The target is a WGR domain-containing protein from a Caldilineaceae bacterium.

Target sequence: MNSYHFINHSDGHRAGRTYSVWMQPNLFGKWVVVRVHGGRSRAAVMIVTVVENREAGERLIRQICRMRALHGYDAQASHNLST

Starting nanobody (the binder), numbered sequentially along the chain: QVQLQESGGGLVQAGGSLRLSCAASGGDFRLYQMAWFRQAPGKAREFAAGIISPAGYTDYEDSVKGRFTISRDNAKNTMYLQMNSLKPEDTAVYYCAAGPLGDRAILFRPENFDYWGKGTQVTVSS

Predicted structure:
């Protein structure tokens, strides 16, 4: 399971903000997409979204990655996550 | 019923290393928030390092970043804190904590954790 990590290199109010997204199973065997907004010495905020299936989660992650690139985030190395 | 037991504390010289362990039993840790908090004498308990399982997302308090590494061994159901380049300021009781993941939360706040170990003393001499 891959995770995607982004850092914002713009020179505005978002400079240094981080964004992490991955998917994992929950306690009930469903898939969730987990998003963490952090950086700039702010407390990180986590948002958990239940998705219909694995493929829906992968589609959502691809959409999120595309949107982050459009908003000045540069992708960092992805990491494989164990289950 | 989650139960947490810390080990690995002790006395060490500045610049040295220690590895703390937190053995967890009685729960499913795939979606748990787990963290190490520390409390120096006369101070509030503060976040040091955290991990979200099973994905392995980690975060650290600024003063320990680059020196401490949190990890989890799924086979042993055990979380670790590798503490390198220790400083006298790291002297504290270190607590293992575990709690659920909500739909939306500020990560690694003490209020997020339902279960706490009894703590292990780490003393770093100059």
């Amino acid at each position: 399971m891959n995770s995607y990590h982004f850092i914002n290199h713009s020179d505005g109010h978002r400079a240094g903000r981080t964004y992490s997204v991955w998917m994992q199973p929950n306690l009930f065997g469903k898939w969730v997409v987990v998003r963490v907004h952090g950086g700039r010495s702010r407390a990180a905020v986590m948002i958990v979204t239940v998705v219909e299936n694995r493929e829906a989660g992968e589609r959502l992650i691809r959409q999120i990655c595309r949107m982050r690139a459009l908003h000045g985030y540069d992708a960092q190395a992805s990491h494989n996550l164990s289950t | 019923q989650v139960q947490l037991q810390e080990s690995g504390g002790g006395l060490v010289q500045a610049g040295g290393s220690l590895r703390l362990s937190c053995a967890a039993s009685g729960g499913d840790f795939r979606l748990y928030q787990m963290a190490w908090f520390r409390q120096a004498p006369g101070k509030a308990r503060e976040f040091a390092a955290g991990i979200i399982s099973p994905a392995g997302y980690t975060d650290y308090e600024d003063s320990v970043k680059g020196r401490f590494t949190i990890s989890r061994d799924n086979a042993k159901n055990t979380m670790y804190l590798q503490m390198n380049s220790l400083k006298p300021e790291d002297t504290a009781v270190y607590y293992c904590a575990a709690g659920p993941l909500g739909d939306r939360a500020i990560l690694f706040r003490p209020e997020n954790f339902d279960y706490w170990g009894k703590g292990t003393q780490v003393t770093v001499s100059s």

All structures and binding effects described here are computed predictions, and none has been measured.

## Round 1

P54->V/D103->N/A105->R/L107->I outperforms the starting design in silico and becomes the parent. In the binder's CDR2, V54 packs against target Q24 as proline did. In CDR3, N103 still hydrogen-bonds to the backbone of target V48, while R105 loses alanine's backbone bond to target M46. I107 keeps leucine's packing on target V36, A44 and M46 and its backbone bond to A44.

Binder L31 gains a backbone hydrogen bond to target Q24, and binder A55 gains bonds to target S3 and H5, though binder Y57 leaves target W22. The new bonds may help, but no single mutation can be credited.

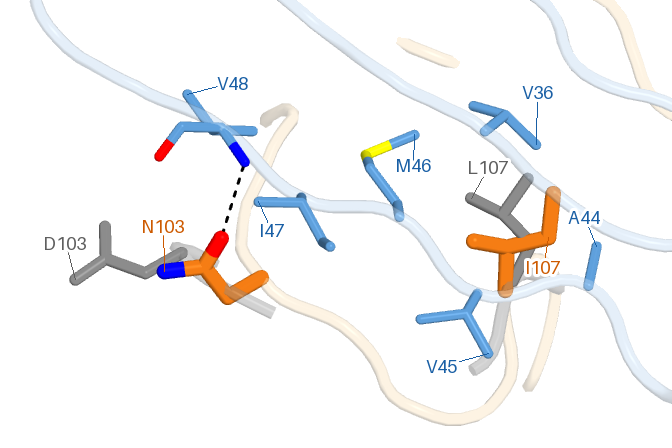
L107->I and D103->N beside target V36, A44, M46 and V48, with old side chains gray, new ones orange and target residues blue. Only one of the repeated predictions is pictured each time, with dashes for its possible hydrogen bonds; a bond that most other predictions lack is treated as absent in the text.

## Round 2

R30->I/G56->Y/Y57->I/I106->K underperforms the parent by a wide margin in silico, and no reliable binding pose emerges. In the parent, binder R30 and G56 only graze the target, while Y57 rests on target S20 and V36, and I106 on target A43. Losing the aromatic ring, crowding CDR2 or charging a nonpolar contact could each be responsible.

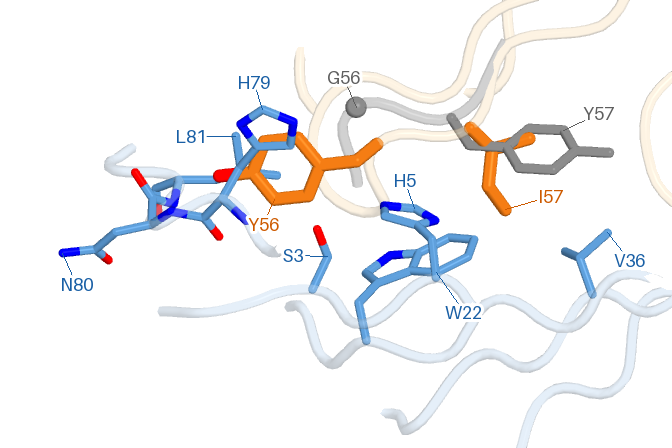
G56->Y and Y57->I laid onto the parent's pose, near target S3, H5, W22, V36 and L81.

## Round 3

A55->P/Y57->W/N103->D/I107->L is expected to be a much weaker binder. The model cannot place it with confidence. Binder D103 and L107 were both accommodated in the starting design, so suspicion falls on CDR2. There, proline removes a backbone NH and constrains a position that hydrogen-bonds to target S3 and H5, while tryptophan enlarges the ring lying on target V36.

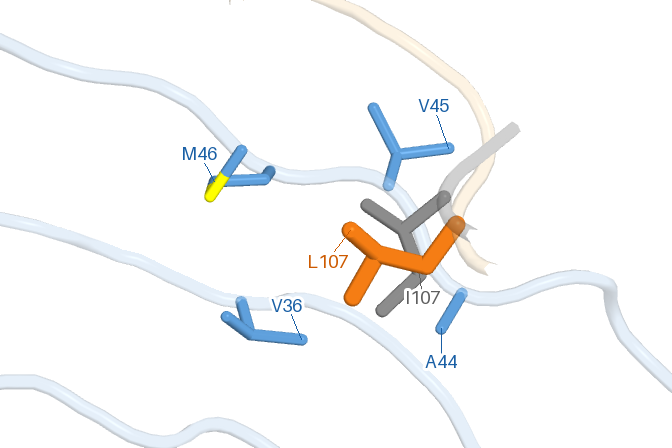
I107->L beside target V36, A44, V45 and M46.

## Round 4

With L31->W/Y32->L/A55->L/Y57->L, the design falls far below the parent in silico. Its pose is unresolved. Binder L31 and Y32, in CDR1, normally share target L27, and the small A55 fits against target W22. All the replacements are hydrophobic, which suggests that shape matters here as well as nonpolar character.

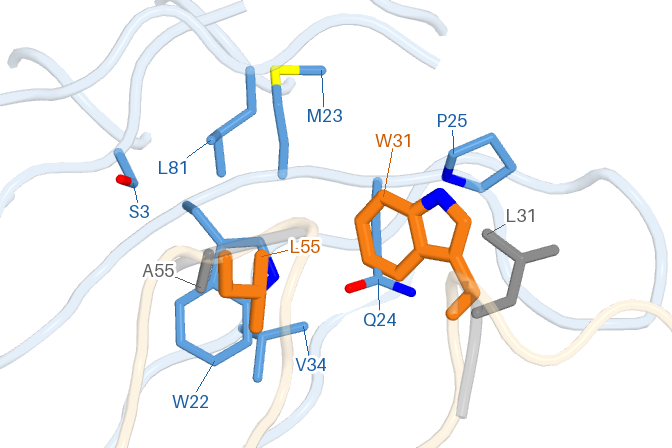
A55->L and L31->W superimposed on the parent's pose, near target W22, Q24 and P25.

## Round 5

G102->V is expected to be a weaker binder than the parent. Like glycine, valine at this CDR3 position only brushes target M46 and V48. Its neighbor L101 loses its packing on target V34, and the backbone bond to target Q24 passes from binder L31 to R30. A branched side chain may restrict the loop and shift the fit without adding useful contact.

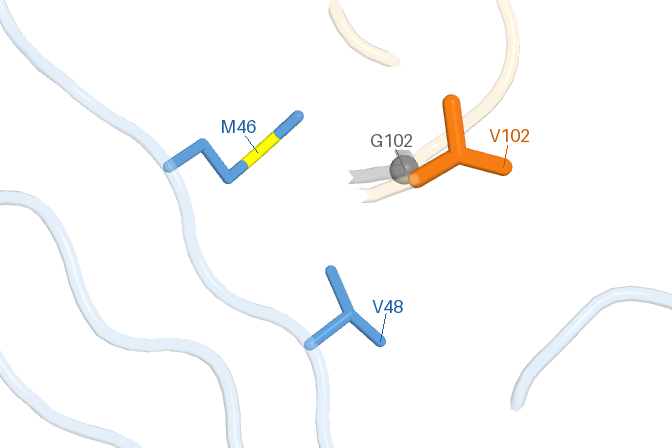
G102->V next to target M46 and V48.

## Round 6

L31->Y performs on a par with the parent in silico and is not carried forward. The backbone bond from this CDR1 position to target Q24 survives, while side-chain packing moves from target L27 to Q24 and P25. One contact apparently substitutes for the other.

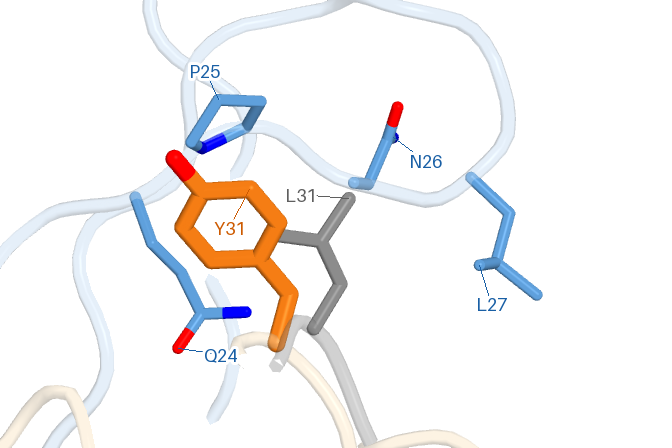
L31->Y alongside target Q24, P25, N26 and L27.

## Round 7

L31->S/G102->H/R104->M/I106->L underperforms in silico. Binder S31 keeps the backbone bond to target Q24 but no longer covers target L27, and binder L101 loses contact with Q24. The new H102, M104 and L106 make the same contacts as their predecessors.

Binder F47 and D59, outside the mutated sites, gain packing and a salt bridge, respectively, with target R42, yet this does not compensate. Lost CDR1 packing is a plausible cause, as is replacing G102, which was unfavorable with valine too.

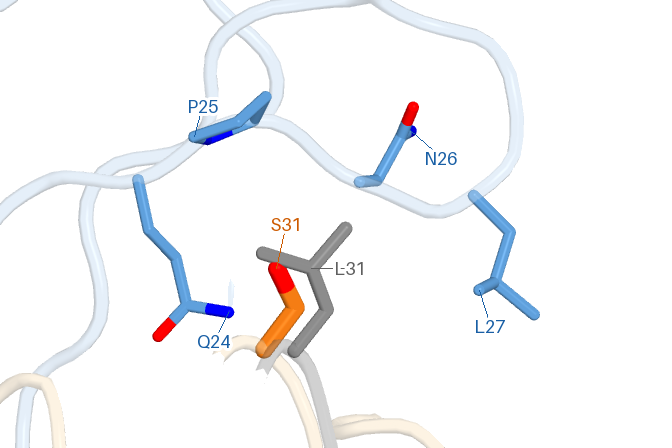
L31->S with target Q24, P25, N26 and L27.

## Round 8

Y32->R/A55->S/L101->S/R104->K is expected to bind far more weakly than the parent. No dependable pose is found. Polar groups replace the binder side chains that cover target L27 (Y32), W22 (A55), and V34 and M46 (L101). These largely nonpolar surfaces probably repay little of the cost of stripping water from polar groups, although the individual effects cannot be separated.

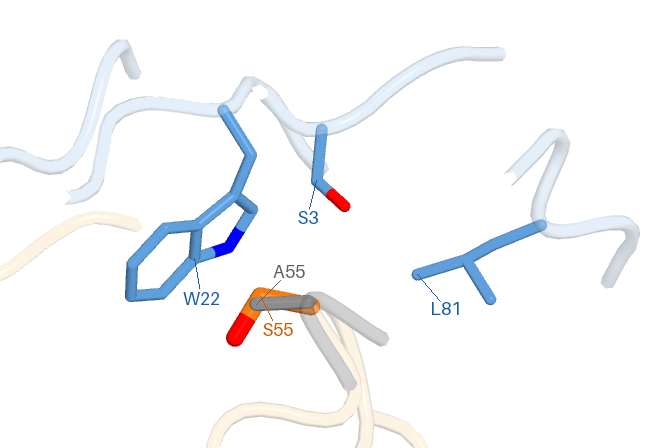
A55->S placed on the parent's pose, near target S3, W22 and L81.

## Round 9

R104->N leaves the in silico result essentially unchanged, and the parent stays. This CDR3 residue keeps its backbone-to-backbone hydrogen bond with target M46, while its packing shifts from M46 to target I47. Binder L101 also leaves target Q24. The main chain seems to matter more here than the positive charge.

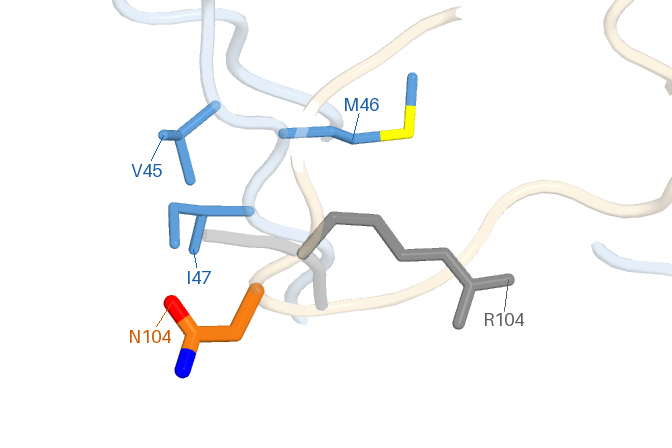
R104->N beside target V45, M46 and I47.

## Round 10

V54->G underperforms the parent in silico. Valine packs against target Q24, whereas glycine makes no persistent contact. The backbone bonds from binder L31 to target Q24 and from binder A55 to target H5 disappear too, as does the packing of binder L101 on target V34. The side chain at 54 may therefore help seat all three loops.

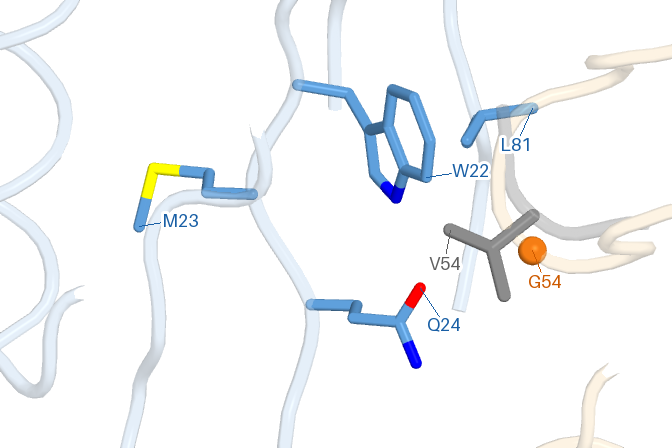
V54->G near target W22, M23, Q24 and L81.

## Round 11

Y57->F is expected to bind about as well as the parent, which is retained. Phenylalanine preserves the CDR2 packing on target S20 and V36 and also reaches target W22. The tyrosine hydroxyl appears dispensable.

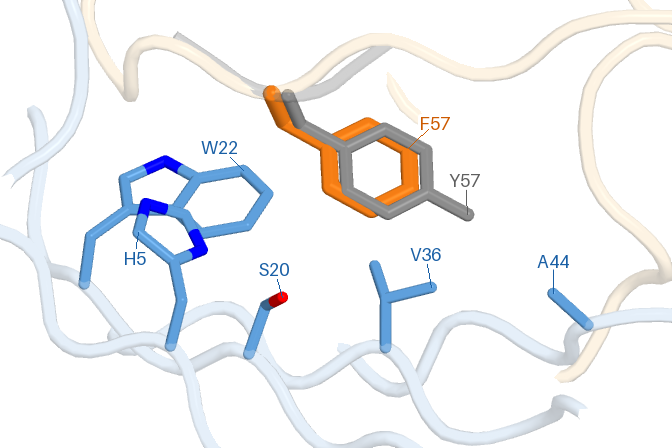
Y57->F among target H5, S20, W22, V36 and A44.

## Round 12

In silico, L31->I/Y32->V/Y57->W/R104->M underperforms severely. The complex has no trustworthy pose. Both CDR1 residues that cover target L27 become beta-branched, and the ring over target S20 and V36 grows. Binder M104 kept its contacts in round 7, making it a less likely culprit. W57 also featured in round 3 and may be too bulky, but it is never tested alone.

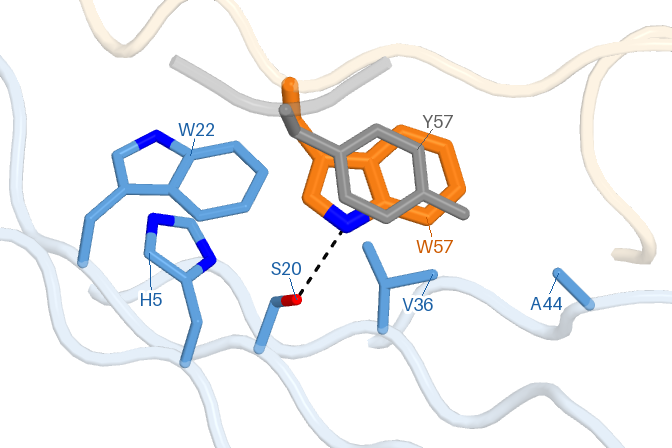
Y57->W with target S20, W22 and V36.

## Round 13

I107->W is expected to be a far weaker binder. This CDR3 mutation alone leaves the model without a credible pose. Isoleucine nestles among target V36, A44 and M46 while its backbone pairs with A44. The large, rigid indole probably cannot fit without disrupting that pairing.

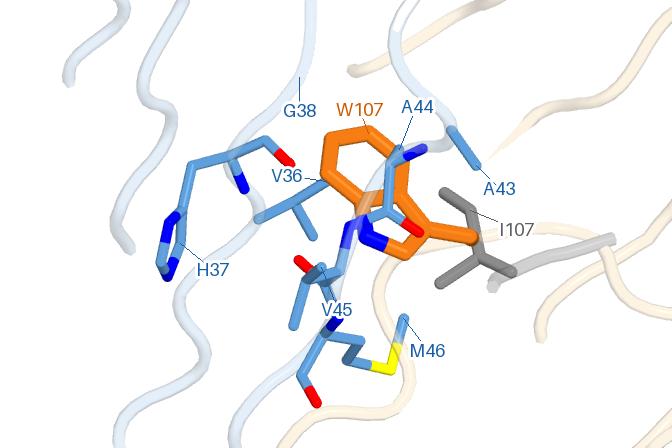
I107->W overlaid on the parent's pose, among target V36, G38, A44 and M46.

## Round 14

Y57->G sharply underperforms the parent in silico. Removing the side chain that covers target S20 and V36 leaves the binder's placement uncertain. Since phenylalanine is tolerated, the ring's packing is the likely requirement, though glycine may also loosen CDR2.

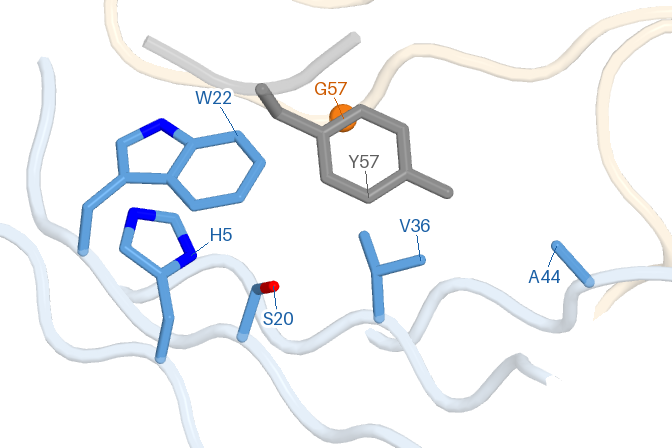
Y57->G beside target S20, W22 and V36.

## Round 15

For L101->N, the expectation is a much weaker binder. No convincing pose remains. Leucine at this CDR3 position packs on target Q24, V34 and M46. Asparagine is similar in size but polar, so the loss suggests that V34 and M46 need a hydrophobic partner.

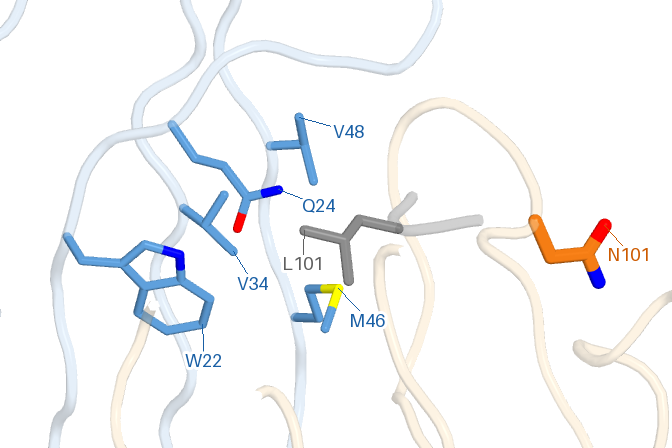
L101->N mapped onto the parent's pose, near target Q24, V34 and M46.

## Round 16

S53->G outperforms the parent in silico and replaces it. Serine at this CDR2 position only skims target L81, and glycine lies just as lightly by target W22 and Q24. The larger changes are nearby: binder V54 gains a backbone bond to target Q24, and binder Y57 regains target W22. Meanwhile binder A55 gives up its bonds to target S3 and H5, and binder L101 leaves Q24. Glycine's small size and backbone freedom may let CDR2 settle better against the target strand.

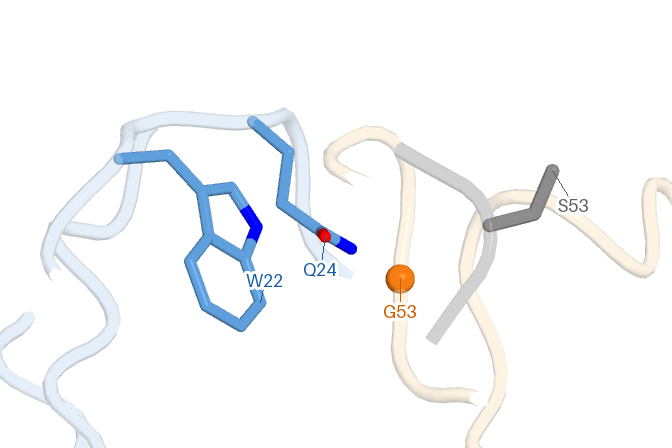
S53->G near target W22 and Q24, with the old binder laid onto the new pose.

## Round 17

I107->M is expected to be a weaker binder than the new parent. Methionine keeps isoleucine's contacts and adds target V45, while binder L101 and R104 pick up packing on target Q24 and M46, respectively. However, L101 loses target V34 and M46, and binder L31 loses its bond to Q24. The longer side chain seems to shift CDR3 away from more valuable contacts.

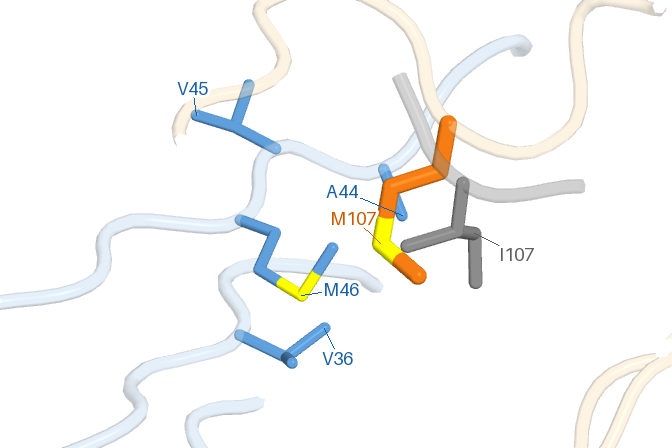
I107->M among target V36, A44, V45 and M46.

## The design and its target

The best design comes from round 16 and carries S53->G/P54->V/D103->N/A105->R/L107->I. It far outperforms the starting design in silico, although its predicted interface is only moderately confident.

Final sequence: QVQLQESGGGLVQAGGSLRLSCAASGGDFRLYQMAWFRQAPGKAREFAAGIIGVAGYTDYEDSVKGRFTISRDNAKNTMYLQMNSLKPEDTAVYYCAAGPLGNRRIIFRPENFDYWGKGTQVTVSS

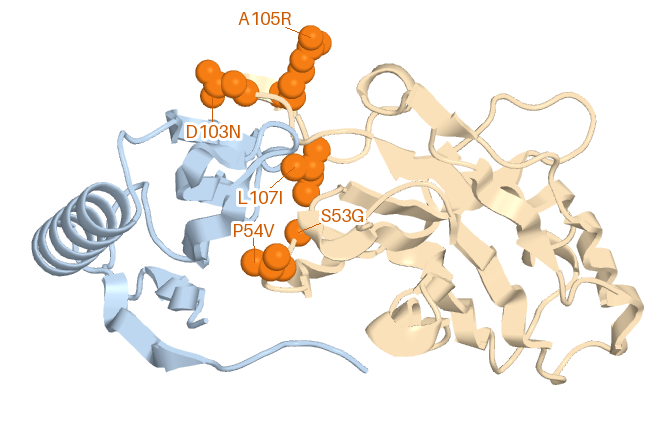
The final complex, with the target pale blue, the binder pale orange and side chains that differ from the start as orange spheres.

The predictions favor a binder that covers the target's exposed strand residues W22, V34, V36 and M46 with well-fitted nonpolar side chains. On the binder, that means tyrosine or phenylalanine at 57, leucine at 101, and isoleucine or the original leucine at 107. CDR2 does best with glycine at 53 and a side chain such as valine at 54 against target Q24. Binder I52 and A55 also pack on target W22, and L31 and Y32 cover target L27, but of these only 31 is varied alone, and it accepts tyrosine.

The favored pose also has CDR3 hydrogen-bonding along the target backbone: N103 to V48, R104 and R105 to M46, and I107 to A44. The side chain at 104 can vary. The predictions argue against tryptophan or methionine at 107, a polar residue at 101, glycine at 54 or 57, and replacing G102, and they give no reward for added contacts that come at the expense of the central hydrophobic packing.